Interviewer: The target is a bacterial DUF2442 domain-containing protein: MVVSIEKADYKGEYVINLRFSDGLERNIDFRSFLQSAKNPMTKKYLDKELFKTFTIDYGDLIWNDYEMCFPVWDLHEGRI

The starting antibody Fv, numbered sequentially along each chain, is: VH: QVQLQESGPGLVKPSETLSLTCTVSGFSPSDYAVHWVRQAPGKGLEWLGVITRKGKTFYNTPFTSRLTISVDTSKNQFSLKLSSVTAADTAVYYCARSDRRYIDHWGQGTLVTVSS VL: EIVLTQSPDFQSVTPKEKVTITCRASQSVFRSLHWYQQKPDQSPKLLIKHASELESGIPSRFSGSGSGTDFTLTINSLEAEDAATYYCQQMFVVPFTFGQGTKLEIK

Folding the sequences together gives this model.
């Protein structure tokens, strides 16, 4: 079964609340991942104003039209 | 059925611009992203860039100053232009379709040789 | 960029044996890791998407596993037609880099 993200709400710092198509809600904290990232195209999202530009596109959480896209199942499991 | 076909000149002179066309059928250009990938003879795959279904382009770092990817949806055609070519740009060039997350169809590839 | 390092670069293999190819990413790509097969003089073909999902029409002897930085492609009971070069690719973040490839040849 394919799970998708229905809603994403920014909760401050690097935390996003995600509501999934199966009813699960999770607060996901992206700080640790972003701080450890080595790729400049990932690290730039340590800028909170850029981080806040996330959108939902076809059930995916994305930045800048798929410049960066987290797989839905990893977010659903909370493995960030 | 989904098809992508690359076309263009097989020989390009150094310092000139390599220009390729990818003609697609079986899907609308406005619904999918198209990537360009090349493979130098005997070497591996090198991702060049993508044009998203919203028309945004992303290029691999070494190519940001030389590469242009575009689309003409009325002709079902994607284009690649690579300026200031050298022998290092000799390769088979592929266009490939993705649904946002992985490439699911590849063109047959076209060899471009850069030589005087 | 995210570097994908495959191992081995080359392997000479016997039919019916189990073959394991690895792909290691320089940064977590979660499950946004895909495998392609390229036979001589052919275009690449998608085998496995999202680390472990077999593409429609691909024989069940192929499987994938892994998440984060360490990924494995397994061919369980190799067939002669599986002689090819195999590439991993990440599509978590641009640029969508490929591994250097693993060439399998039949003994």

Designer: Every structure and binding outcome here comes from prediction, and none is measured.

Interviewer: Give a verdict on VL F30R: is predicted binding tighter, looser or the same?

Designer: Much looser. VL Phe30, in CDR-L1, rests against the target's Phe33, Phe70, Pro71, Asp74 and Ile80, a mostly hydrophobic patch. With arginine, the antibody cannot be placed reliably, so there are no new contacts to read. Burying a charge in that patch is probably costly. The starting sequence remains the working design.

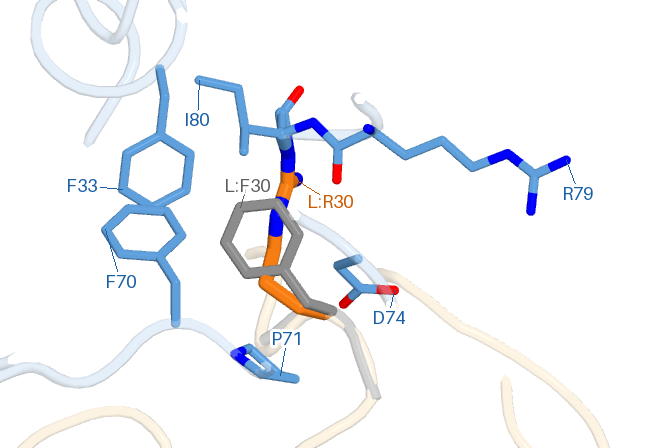
VL F30R, with the old side chain in gray, the new one in orange, and target residues including Phe33, Phe70 and Ile80 in blue. These views use one predicted model apiece and draw its polar contacts as dashes; the discussion ignores those that don't recur across predictions.

Interviewer: Does the VL S32D + VL F92L variant lose predicted affinity?

Designer: Yes, a great deal, so both mutations are dropped. VL Ser32 only grazes target Cys69 and Pro71, while aspartate presses against the proline. In CDR-L3, VL Leu92 keeps the phenylalanine's contacts with target Phe33 and Phe70 and its backbone hydrogen bond to Cys69, but loses the packing against Met68 and Cys69. A charge beside a nonpolar ring or the thinner packing could be responsible.

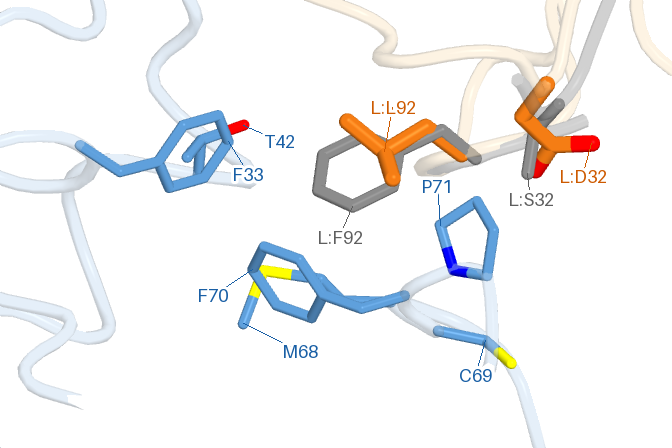
VL S32D + VL F92L, with target Phe33, Met68, Cys69, Phe70 and Pro71.

Interviewer: Does VL S32M push the modelled affinity up or down?

Designer: Far down, and serine stays. Methionine also reaches target Pro71, while VL Gln27 loses its hydrogen bond to target Thr42 and VL Arg31 its salt bridge to target Glu77. New VH contacts do not compensate. Both replacements tried here are larger than serine, so I suspect there is little room.

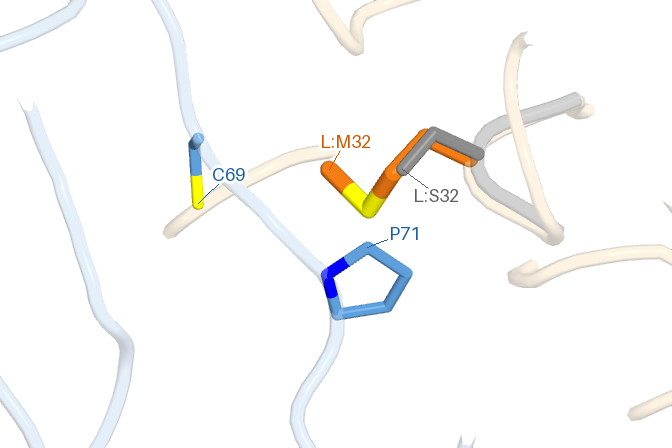
VL S32M, with target Cys69 and Pro71.

Interviewer: What is the prediction for VH R100I + VL Q27I: tighter, looser or the same?

Designer: Looser. VH Arg100, in CDR-H3, lies against target Tyr58 and Tyr66, hydrogen-bonds to the latter and forms a salt bridge with Asp60. Isoleucine keeps only the Tyr66 packing. VL Gln27 hydrogen-bonds to target Thr42 and the backbone of Lys38 and Asn39, which an isoleucine side chain cannot do. Polar contacts disappear at both sites, so I cannot assign the loss to either. Neither mutation is kept.

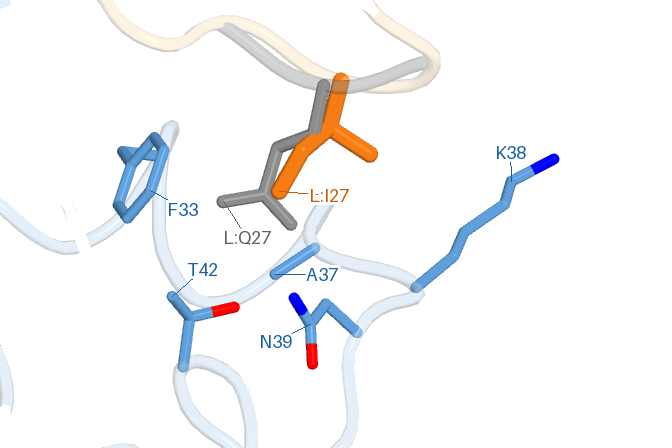
VL Q27I, with target Ala37, Lys38, Asn39 and Thr42.

Interviewer: Is VH K56F + VL F92L expected to lose affinity for the target?

Designer: Yes, predicted affinity falls, and the pair is set aside. In CDR-H2, VH Phe56 trades the lysine's hydrogen bond to target Asn64 for contact with Asp65. VL Leu92 again gives up packing against target Met68 and Cys69. Either change could contribute.

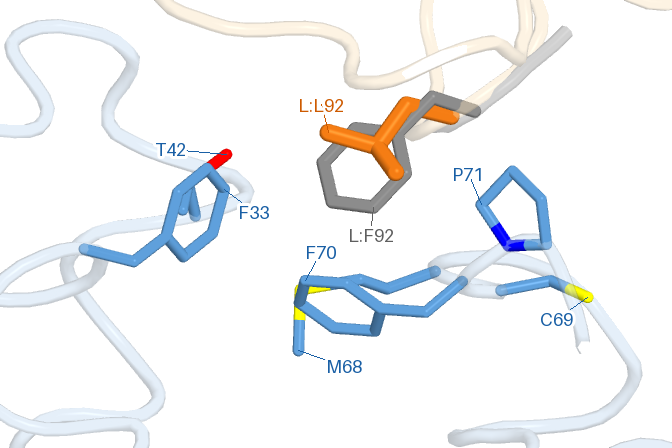
VL F92L, with target Phe33, Met68, Cys69 and Phe70.

Interviewer: I'd welcome your opinion on whether VH T52S + VL F92L moves computed affinity up or down.

Designer: Sharply down, so the working design stands. VH Ser52 preserves the threonine's hydrogen bond to target Asp65, but its packing shifts to Tyr66. VL Leu92 sheds the same contacts as before. Every pair containing VL F92L fares worse, which suggests the aromatic ring matters, though none of these rounds isolates it.

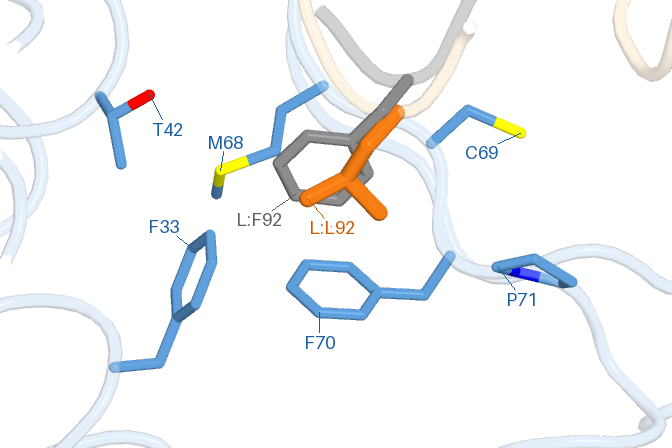
VL F92L, shown with target Met68, Cys69, Phe70 and Pro71.

Interviewer: Your verdict on VL V94Y: tighter, looser or the same in the prediction?

Designer: Much looser. VL Val94 sits against target Glu67, and their backbones share a hydrogen bond. Tyrosine keeps both interactions, touches target Tyr66 and adds hydrogen bonds to Asn39 and the Asp65 backbone. However, VH Phe58 loses contact with target Glu67, and VH Arg53 loses its salt bridge to target Asp57. The bulky ring may gain its contacts by displacing other parts of the interface. Valine stays.

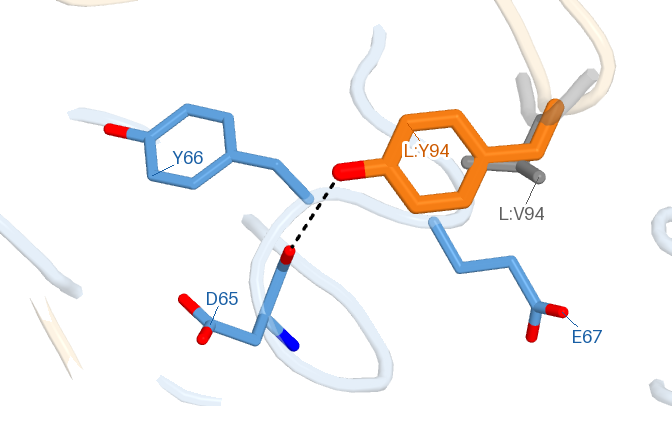
VL V94Y, with target Asp65, Tyr66 and Glu67.

Interviewer: Does VL F30H cost any predicted affinity?

Designer: No, it is roughly preserved. Histidine meets the same target residues as phenylalanine: Phe33, Phe70, Pro71, Asp74 and Ile80. A flat, largely neutral ring seems acceptable where arginine is not. With no clear gain, the working design is unchanged.

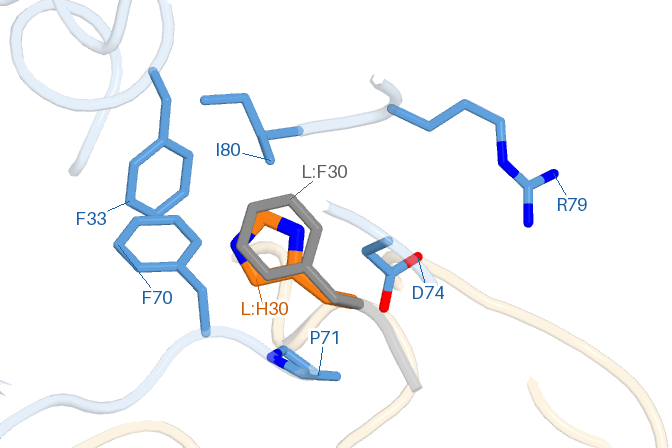
VL F30H, with target Phe33, Phe70, Pro71, Asp74 and Ile80.

Interviewer: Which way does VL F30L push the modelled affinity?

Designer: Up, and it enters the working design. Leucine holds on to target Phe33, Phe70, Asp74 and Ile80, though not Pro71. Elsewhere, VH Val50 now meets target Tyr66, and VH Arg100 hydrogen-bonds to the target backbone at Asp57 and Tyr58. The patch apparently wants an uncharged side chain but needs no ring. Local contacts alone don't explain the gain; perhaps leucine lets the whole antibody settle better.

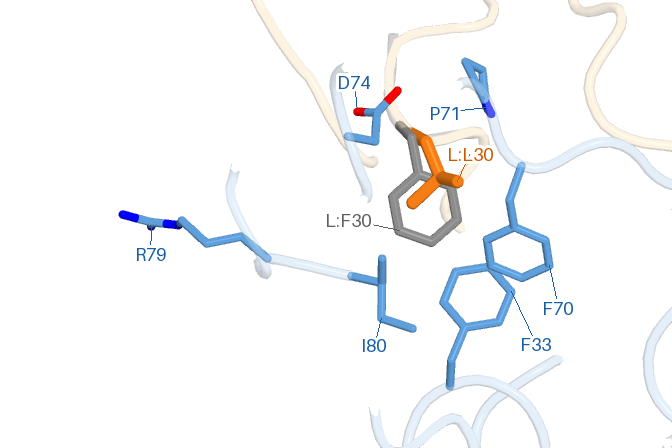
VL F30L, with target Phe33, Phe70, Pro71, Asp74 and Ile80.

Interviewer: Give a verdict on VL R31T: is computed binding tighter, looser or the same?

Designer: Tighter, so it is carried forward alongside VL Leu30. VL Arg31 touches target Asp74, bonds to it through its own backbone and forms a salt bridge with Glu77. Threonine gives up that bridge, keeps the rest and adds a side-chain hydrogen bond to Asp74. VL Leu30 also picks up target Pro71. A short hydroxyl-bearing side chain may suit this helical aspartate better than a long, flexible one.

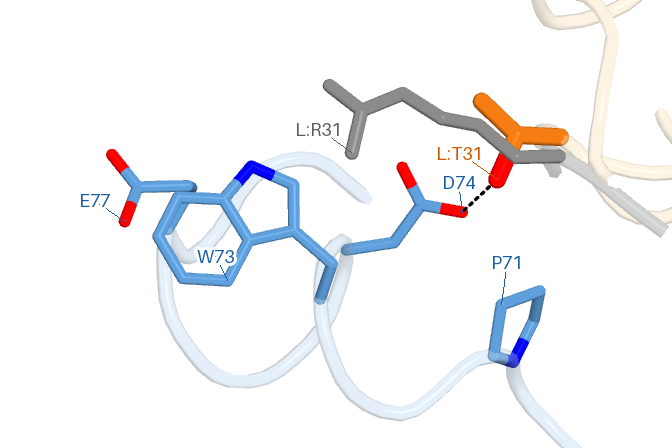
VL R31T, with target Pro71, Trp73, Asp74 and Glu77.

Interviewer: Does the VH F58H + VH R101T variant lose affinity in the prediction?

Designer: No, it gains, and both mutations join the working design. VH Phe58 lies against target Asn64, Asp65 and Glu67. Histidine still rests on Asn64 and Glu67, and its ring nitrogens allow hydrogen bonds to the backbone of Asn64 and Asp65, although VH Lys56 loses its own bond to target Asn64. VH Thr101 exchanges the arginine's salt bridge with target Asp60 for packing against Tyr66. The gain could come from either mutation or both.

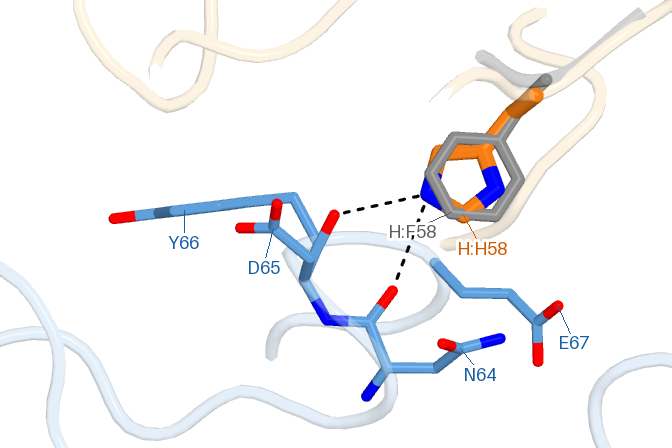
VH F58H, with target Asn64, Asp65, Tyr66 and Glu67.

Interviewer: In your opinion, does VL F96L send predicted affinity up or down?

Designer: Neither direction, it seems. VL Phe96 only brushes target Tyr66 and Glu67, and leucine makes no lasting contact, so there is probably little to lose. VH Thr101 slips off target Tyr66 without evident cost. The working design keeps phenylalanine.

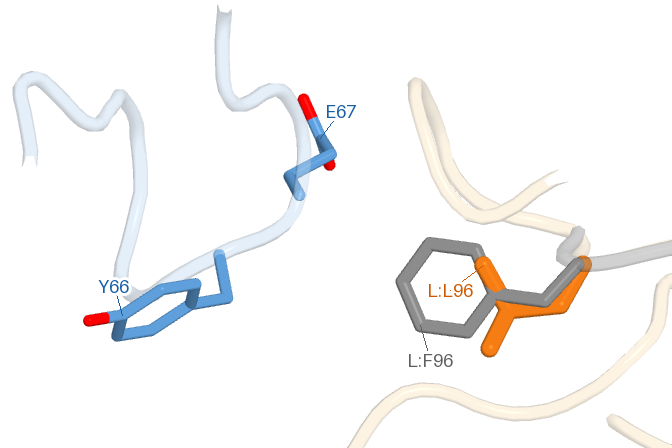
VL F96L, with target Tyr66 and Glu67.

Interviewer: And VL Q27R: is modelled binding tighter, looser or the same?

Designer: About the same, and glutamine stays. Arginine leans on target Lys38, giving up the contact with Ala37 and the hydrogen bonds to Lys38, Asn39 and Thr42. Those bonds may be worth less than they appear, perhaps because water can replace them.

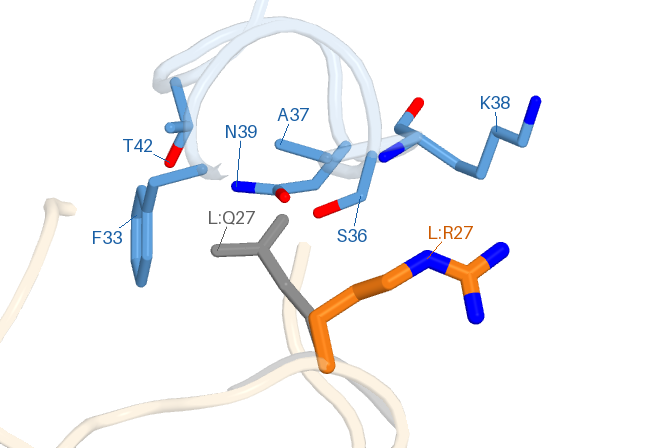
VL Q27R, with target Ala37, Lys38, Asn39 and Thr42.

Interviewer: Is VH R100G predicted to lose affinity?

Designer: No, computed affinity is about preserved, though the mutation is not adopted. Glycine loses the salt bridge to target Asp60 and the packing against Tyr58, and scarcely reaches Tyr66. The contacts don't explain why this costs so little. It also cautions against blaming the earlier VH R100I + VL Q27I result simply on lost polar bonds: isoleucine itself, the combination or the earlier background may matter.

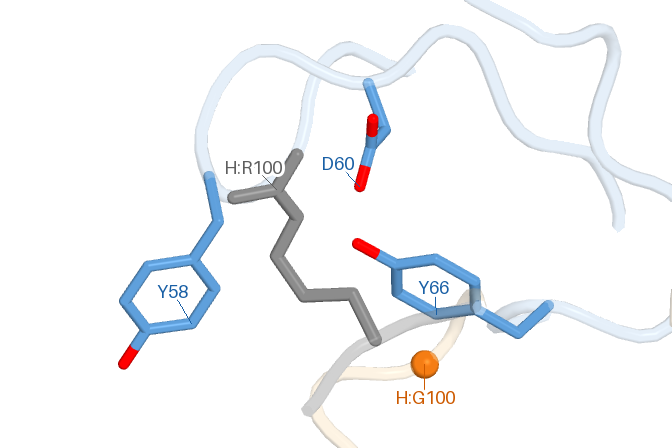
VH R100G, with target Tyr58, Asp60 and Tyr66.

Interviewer: Would you say VH R53K moves expected affinity up or down?

Designer: Neither, as far as the prediction shows. Lysine keeps the positive charge and the packing against target Tyr58 but loses the salt bridge to Asp57, which suggests that bridge contributes little. VH Arg53 stays.

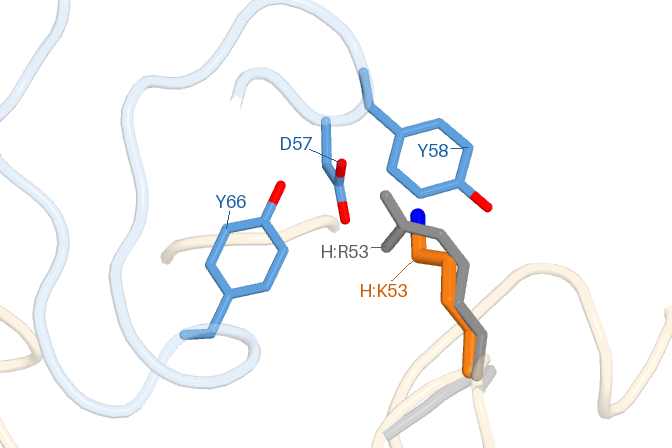
VH R53K, with target Asp57, Tyr58 and Tyr66.

Interviewer: Which design comes out best overall?

Designer: The one carrying VL F30L + VL R31T + VH F58H + VH R101T. It is predicted to bind far better than the start, with a confidently modelled interface. Its sequence is: VH: QVQLQESGPGLVKPSETLSLTCTVSGFSPSDYAVHWVRQAPGKGLEWLGVITRKGKTHYNTPFTSRLTISVDTSKNQFSLKLSSVTAADTAVYYCARSDRTYIDHWGQGTLVTVSS VL: EIVLTQSPDFQSVTPKEKVTITCRASQSVLTSLHWYQQKPDQSPKLLIKHASELESGIPSRFSGSGSGTDFTLTINSLEAEDAATYYCQQMFVVPFTFGQGTKLEIK

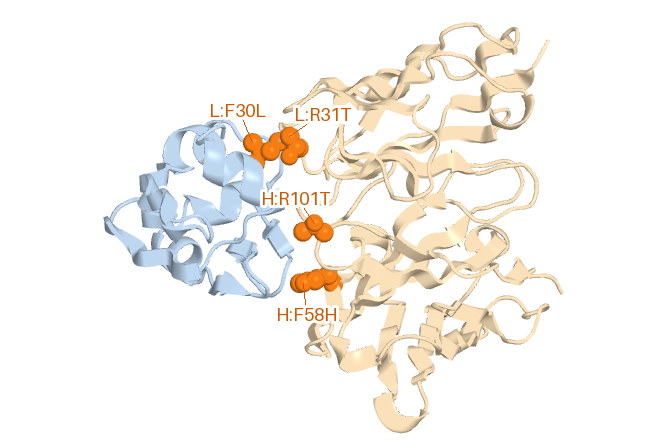
The whole final complex, with the target in pale blue, the binder in pale orange and the side chains that differ from the start as orange spheres.

Interviewer: What does this target want from a binder?

Designer: The predictions favor uncharged packing against the target's patch around Phe33 and Phe70. At VL position 30, leucine does best, with phenylalanine and histidine behind it. Phenylalanine is probably worth keeping at VL position 92, where it also covers target Met68 and Cys69. VL Phe92 and Val94 pair their backbones with target Cys69 and Glu67, respectively.

Around that core, they favor threonine at VL position 31, hydrogen-bonded to target Asp74, and the combination of VH His58 and Thr101 along the target stretch from Asn64 to Glu67. The salt bridges from VH Arg53 and Arg100 look individually dispensable, as do the hydrogen bonds from VL Gln27.

They argue against arginine at VL position 30 and against extra bulk in place of VL Ser32 or Val94, where larger side chains add contacts yet weaken predicted binding.